# Fitting a nanobody to the helices of an MpsC domain

A helical surface that mixes greasy side chains with acids and bases poses a chemical problem: a binder must cover the hydrocarbon without leaving nearby charges buried and unpaired. The site here was such a surface, on an MpsC domain-containing protein of the Na+-translocating membrane potential-generating system from Thermoactinomycetaceae.

Target: MPAMSKGACEAKVCELFTKYHKDMVGRGTKHVRTMLSDELLLIEQDGVLTKEEQNILRFDENGRLIKDIRRRLFEAYRNRLEKEIEQVIGGTITFLAFDIQPVNEKIRVIYSVERLG

Starting nanobody: QVQLQESGGGLVQAGGSLRLSCAASGGTDSIEAMAWFRQAPGKAREFAAGITVSGGSTDYEDSVKGRFTISRDNAKNTMYLQMNSLKPEDTAVYYCAAFALDIDPRTGFPRLVSYWGKGTQVTVSS

Predicted complex (target, then binder):
Amino acid sequence: MPAMSKGACEAKVCELFTKYHKDMVGRGTKHVRTMLSDELLLIEQDGVLTKEEQNILRFDENGRLIKDIRRRLFEAYRNRLEKEIEQVIGGTITFLAFDIQPVNEKIRVIYSVERLG
Amino acid sequence: QVQLQESGGGLVQAGGSLRLSCAASGGTDSIEAMAWFRQAPGKAREFAAGITVSGGSTDYEDSVKGRFTISRDNAKNTMYLQMNSLKPEDTAVYYCAAFALDIDPRTGFPRLVSYWGKGTQVTVSS
Repeated sequence: MPAMSKGACEAKVCELFTKYHKDMVGRGTKHVRTMLSDELLLIEQDGVLTKEEQNILRFDENGRLIKDIRRRLFEAYRNRLEKEIEQVIGGTITFLAFDIQPVNEKIRVIYSVERLG
Repeated sequence: QVQLQESGGGLVQAGGSLRLSCAASGGTDSIEAMAWFRQAPGKAREFAAGITVSGGSTDYEDSVKGRFTISRDNAKNTMYLQMNSLKPEDTAVYYCAAFALDIDPRTGFPRLVSYWGKGTQVTVSS
């Protein structure tokens, strides 16, 4: 299969994360940034909380419930999402981290990467 | 899928007490948090008190702290709001809300959604 440029891969991965965020919580995010290197894929999402989550955060001490909910949502979609990412980048990824900061309305996802092209 | 039934509203004199109830039915196992919101005449709806299902963490809007107490009976799937030392400015329609992680029929995967009761009127006379 023809290899896409680094920038084209990054743009397509941003589109995937926006799509999956809509599936998970009913709306997109404010901003998605993807950084792809030979060894790592980093996705940062800003403005991630919904109105429902903002309401919960008012009484959810330290964002504990919001963190749990978002981890469960991510795990439910993860296998499908990762297969689509691998198709976009032409390589294999291995999950490293899912980090959520509810107060800052930020989610970061990190993979290691082995590209075939 | 979650249905909410409020009760316990009414007319009460300033300084009095009132206890609101919100009975949840339907897909109650999916409920993650519940809350009371209120809407006074001519104002936007505002948060009053909330409680998480797992762990029972609570918080309150500043104007009701120390006067209102939220609680939940897990066995009955019922949330309560004990309102003491009521003031005329507490006059509002009080809404029960539940935040549930329901299966989205479009995708087959879970999504966080909110459910709302129809509201119960609380009127505090001086």

Every structure and every verdict on binding came from computation, and none was measured. Numbering ran sequentially along each chain, without an antibody scheme. Each mutant was made from the best design so far and compared with it.

## Leucine 101 to valine

Carrying valine at position 101, the binder was about unchanged in predicted binding, and the swap was not kept. In this binding loop, CDR3, leucine had lain against target Leu73, whereas valine met target Ile69. Binder Pro110 and Leu112 also gained hydrogen bonds through their backbones. One hydrophobic contact apparently substituted for another.

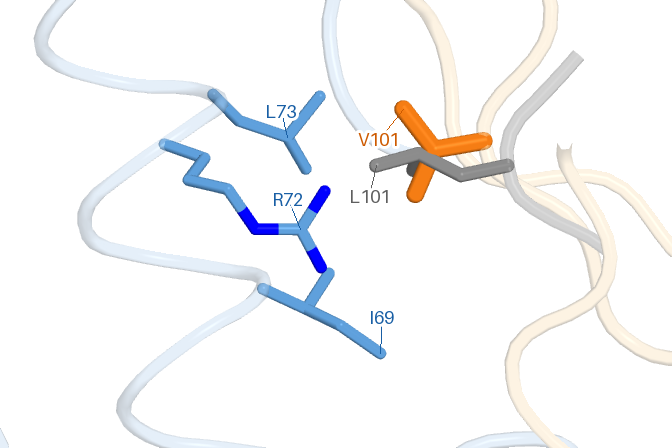
Leucine 101 to valine near target Ile69, Arg72 and Leu73, with the old side chain gray, the new one orange and target residues blue. These views use one predicted model apiece and draw its polar contacts as dashes; a bond that most other predictions lack is treated as absent in the text.

## Threonine 52 to tryptophan

With tryptophan 52 in CDR2, predicted binding was greatly reduced. Threonine had fitted against target Phe59 and Leu65, but the mutant could not be placed reliably on the target. The large indole ring may have lacked room.

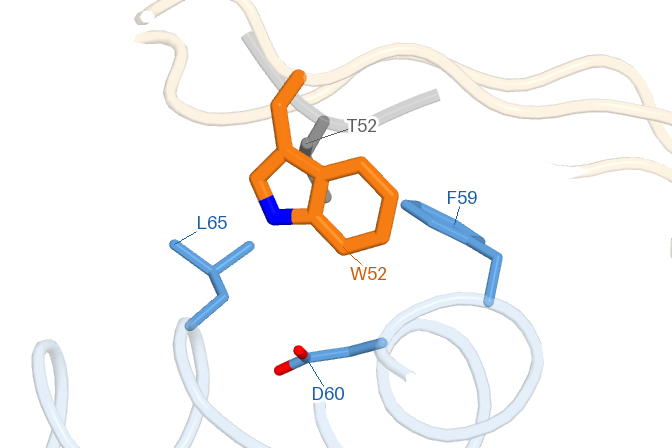
Threonine 52 to tryptophan near target Phe59 and Leu65.

## Leucine 101 to arginine

In a word, the prediction for arginine 101 was worse. It gave up leucine's contact with target Leu73 and formed a salt bridge with target Asp68, but lay near the positive target Arg72. Binder Glu32 also lost its salt bridge to Arg72 and its contact with Ile69. The new ion pair probably cost more than it returned.

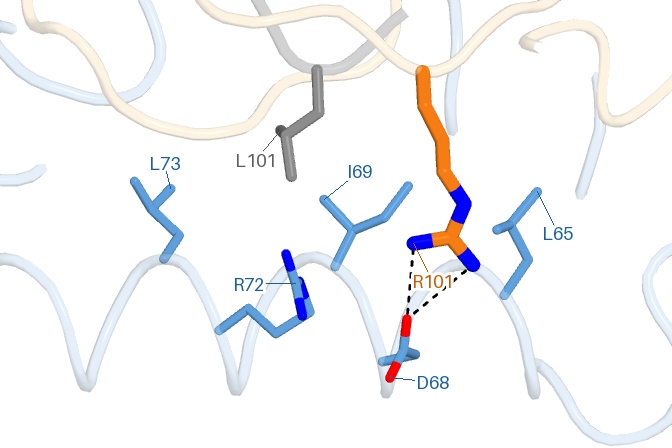
Leucine 101 to arginine near target Asp68, Arg72 and Leu73.

## Serine 57 to tryptophan, arginine 111 to serine, serine 114 to isoleucine

Carrying these three swaps, the binder was severely impaired in predicted binding. Binder Ser57 had hydrogen-bonded to the backbone of target Phe59, Arg111 had rested on target Val25, and Ser114 had hydrogen-bonded to target Glu52. No trustworthy complex emerged, and no single swap could be blamed.

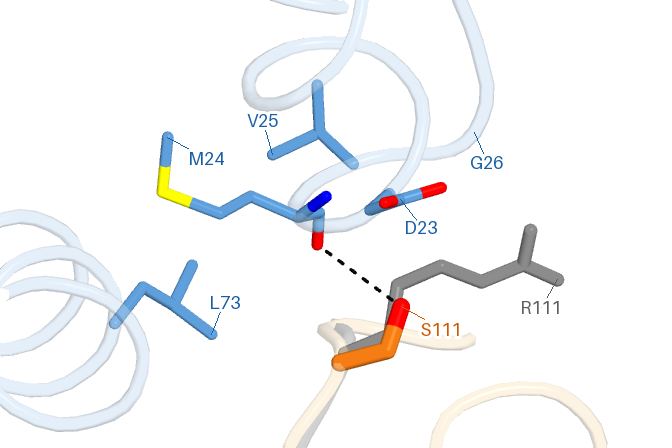
Arginine 111 to serine near target Asp23, Met24 and Val25.

## Aspartate 59 to methionine

With methionine 59 in CDR2, binding was expected to weaken. Both side chains touched target Phe59, so the contacts did not explain the loss. A greasier residue was no help, even beside an aromatic ring.

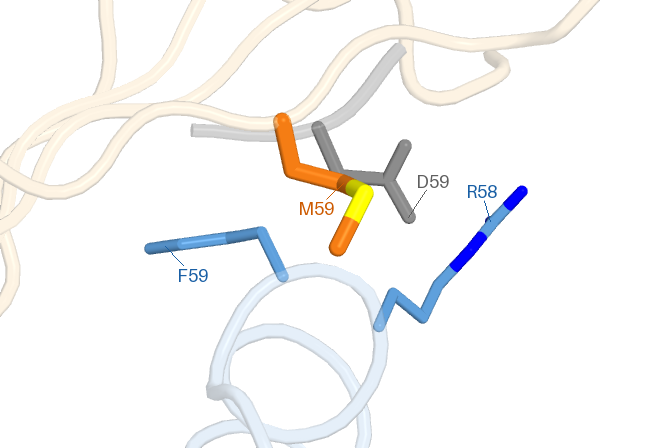
Aspartate 59 to methionine near target Arg58 and Phe59.

## Aspartate 59 to glutamate

The computed verdict on glutamate 59 was worse. It kept aspartate's charge and its contact with target Phe59. Since methionine had also lost ground, extra length may have been the shared liability.

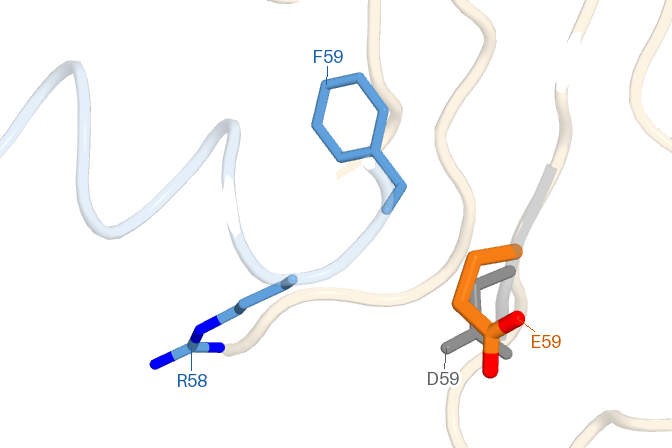
Aspartate 59 to glutamate near target Arg58 and Phe59.

## Phenylalanine 99 to leucine

Carrying leucine 99 in CDR3, the binder was improved in predicted binding and became the best design so far. Phenylalanine had touched target Glu52, Asn55 and Ile56, while leucine kept only Ile56. Elsewhere, binder Asp59 gained a salt bridge with target Arg58, Leu101 reached target Arg72, and Ala35 left target Phe59. The benefit may have come from this resettling of the interface.

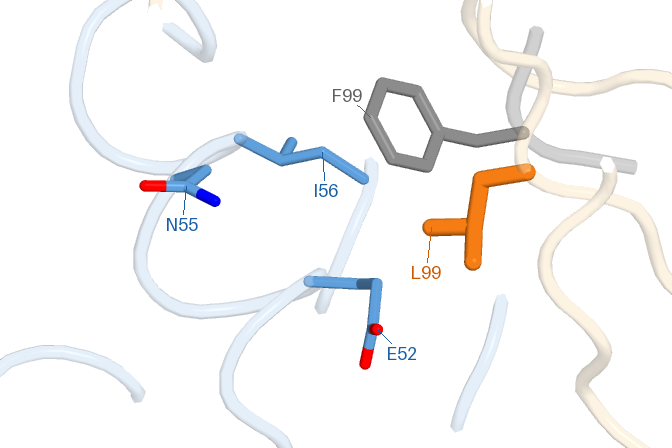
Phenylalanine 99 to leucine near target Glu52, Asn55 and Ile56.

## Serine 57 to isoleucine, aspartate 59 to glycine, phenylalanine 109 to leucine

With these swaps applied, modelled binding was enhanced, and all three were carried forward. Binder Ser57 had by then only grazed target Phe59, and isoleucine made no lasting contact. Glycine surrendered the salt bridge with target Arg58 and just brushed Phe59. Leucine 109, like phenylalanine, lay against target Tyr77 and Arg80. These contacts offered no clear reason for the gain.

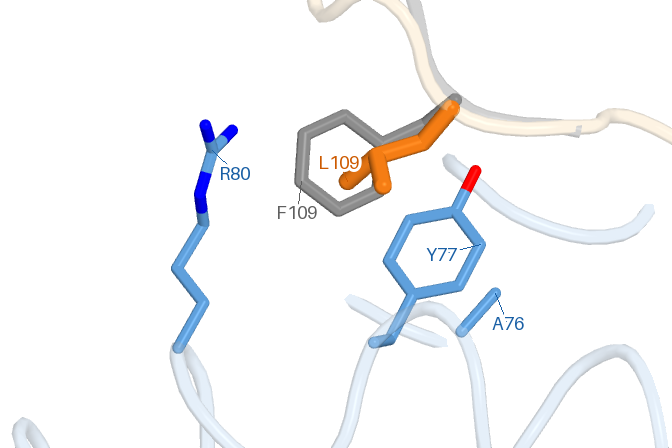
Phenylalanine 109 to leucine near target Ala76, Tyr77 and Arg80.

## Valine 53 to threonine, leucine 109 to phenylalanine, leucine 112 to tyrosine

Summed up, this trio was predicted to be far worse. Binder position 53 made no steady contact in either form, and phenylalanine 109 added target Ala76. Tyrosine 112 kept leucine's contacts, reached target Leu73 and hydrogen-bonded to target Glu53. The added contacts did not account for the loss.

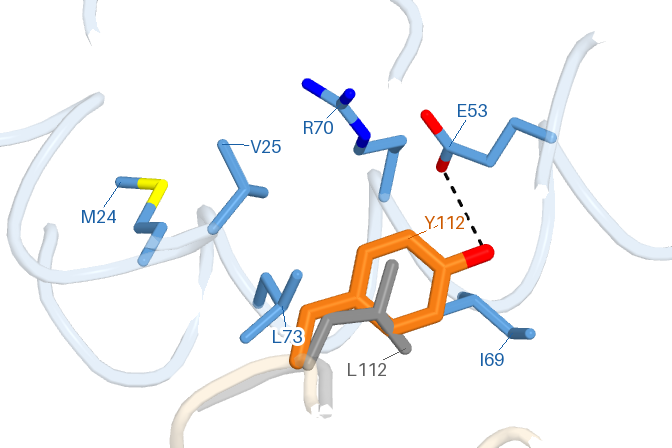
Leucine 112 to tyrosine near target Val25, Glu53, Ile69 and Leu73.

## Leucine 112 to glycine

Carrying glycine 112, the binder was impaired in predicted binding. The main-chain hydrogen bond with target Met24 survived, but leucine's packing against target Val25, Glu53 and Ile69 vanished. That side chain therefore seemed to contribute in its own right.

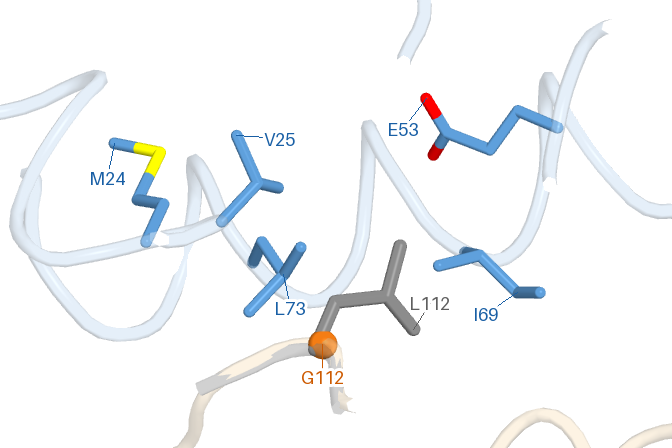
Leucine 112 to glycine near target Met24, Val25, Glu53 and Ile69.

## Leucine 109 to phenylalanine

With phenylalanine 109 restored alone, predicted binding was roughly maintained, so leucine stayed. Both met target Tyr77 and Arg80, and the ring also touched Ala76. This tolerance suggested that the earlier gain had come from binder positions 57 or 59, and the earlier large loss from positions 53 or 112.

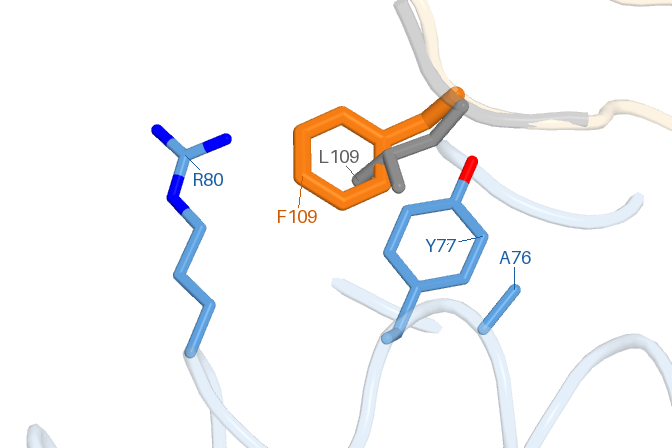
Leucine 109 to phenylalanine near target Ala76, Tyr77 and Arg80.

## Leucine 99 to methionine, leucine 101 to lysine, serine 114 to glycine

The computed verdict on this combination was much worse. Methionine kept target Ile56 and added Glu53 and Ile66, while glycine nearly lost serine's contact with target Glu52. Lysine left target Leu73 and put a positive charge near target Arg72, as arginine had done. Repulsion was a plausible contributor, though it was not isolated.

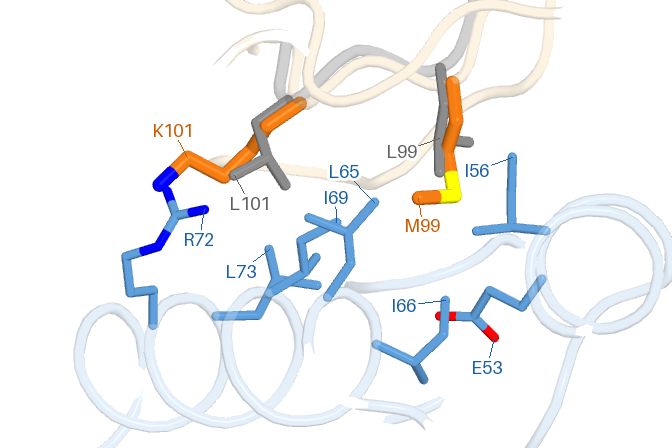
Leucine 99 to methionine and leucine 101 to lysine near target Ile56, Ile66, Arg72 and Leu73.

## Leucine 99 to tyrosine

Carrying tyrosine 99, the binder was improved in predicted binding, and the swap was kept. Tyrosine held target Ile56 and regained Glu52. Binder Ala33 picked up target Phe59 and Arg111 met target Met24, while Pro110 and Leu112 lost packing against target Tyr77 and Val25, respectively. Phenylalanine had ranked below leucine, so a ring alone was no explanation. The hydroxyl may have suited the polar surroundings, although no hydrogen bond from it was seen.

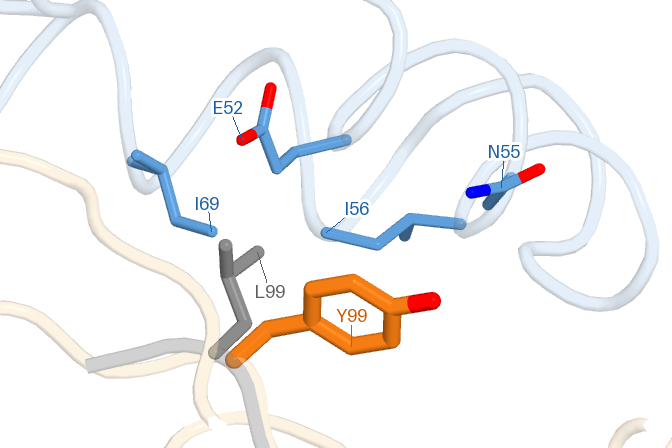
Leucine 99 to tyrosine near target Glu52, Asn55 and Ile56.

## Arginine 111 to leucine

With leucine 111 applied, predicted binding fell sharply. Arginine had lain along target Asp23 and Met24, whereas leucine touched only Val25. A long, positive side chain probably suited this acidic edge, even without a salt bridge of its own.

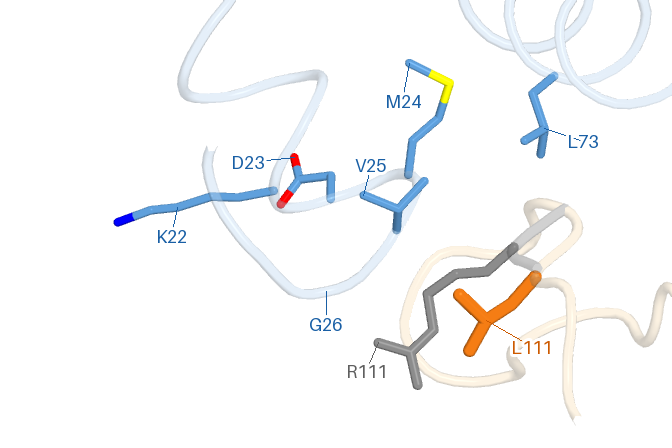
Arginine 111 to leucine near target Asp23, Met24 and Val25.

## Glycine 50 to valine, threonine 107 to glutamate, serine 114 to arginine

In brief, the prediction for these swaps was far worse. Binder Gly50 had skimmed target Phe59, the Thr107 backbone had hydrogen-bonded to target Arg80, and Ser114 had hydrogen-bonded to target Glu52. The mutant gave no dependable binding geometry. Both new charges looked complementary, but all three side chains grew, so crowding was possible.

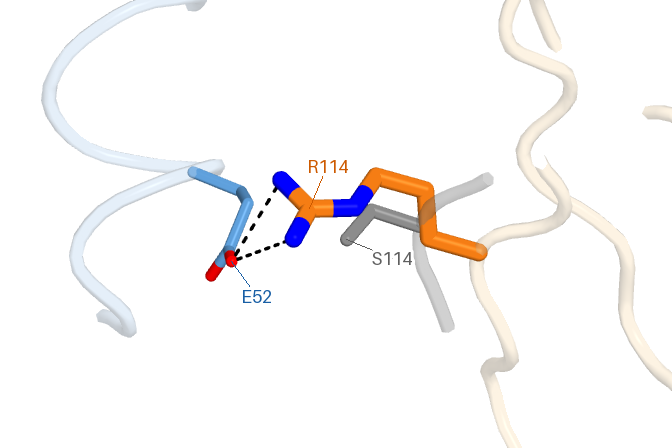
Serine 114 to arginine near target Glu52.

## What this target wanted from a binder

The best design overall carried isoleucine 57, glycine 59, tyrosine 99 and leucine 109. It was predicted to bind far better than the start, with a confidently modelled interface.

Final nanobody: QVQLQESGGGLVQAGGSLRLSCAASGGTDSIEAMAWFRQAPGKAREFAAGITVSGGITGYEDSVKGRFTISRDNAKNTMYLQMNSLKPEDTAVYYCAAYALDIDPRTGLPRLVSYWGKGTQVTVSS

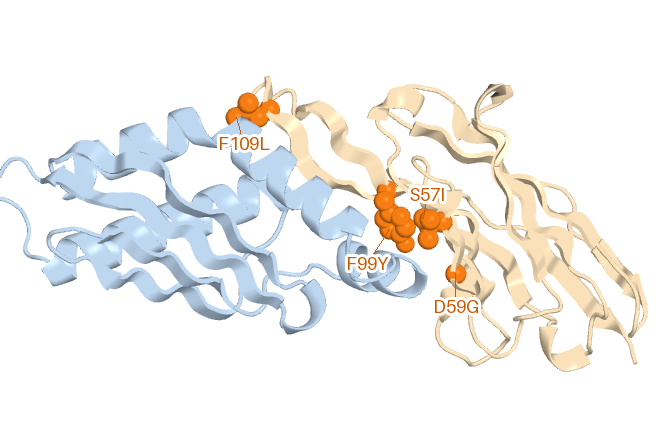
The final complex, with the target pale blue, the binder pale orange and side chains that differ from the start as orange spheres.

The predictions favored hydrophobic cover from CDR3: leucine or valine at 101 for the target's Ile69 and Leu73 patch, leucine or phenylalanine at 109 for target Tyr77 and Arg80, and leucine at 112 for target Glu53 and Ile69. At binder position 99, beside target Glu52 and Ile56, tyrosine did best. Around target Phe59, they favored compact CDR2 residues, with threonine at 52 and, as part of a combined change, glycine at 59.

At the polar margins, they favored keeping binder Arg111 beside target Asp23. Binder Ser114 retained its hydrogen bond to target Glu52, though it was never changed alone. Binder Glu32, Glu61 and Arg106, all untested, formed salt bridges with target Arg72, Arg58 and Asp23, respectively.

The predictions argued against tryptophan at binder position 52, longer side chains at 59, positive charge at 101, leucine at 111 and glycine at 112. Extra contacts alone were a poor guide to the computed outcome.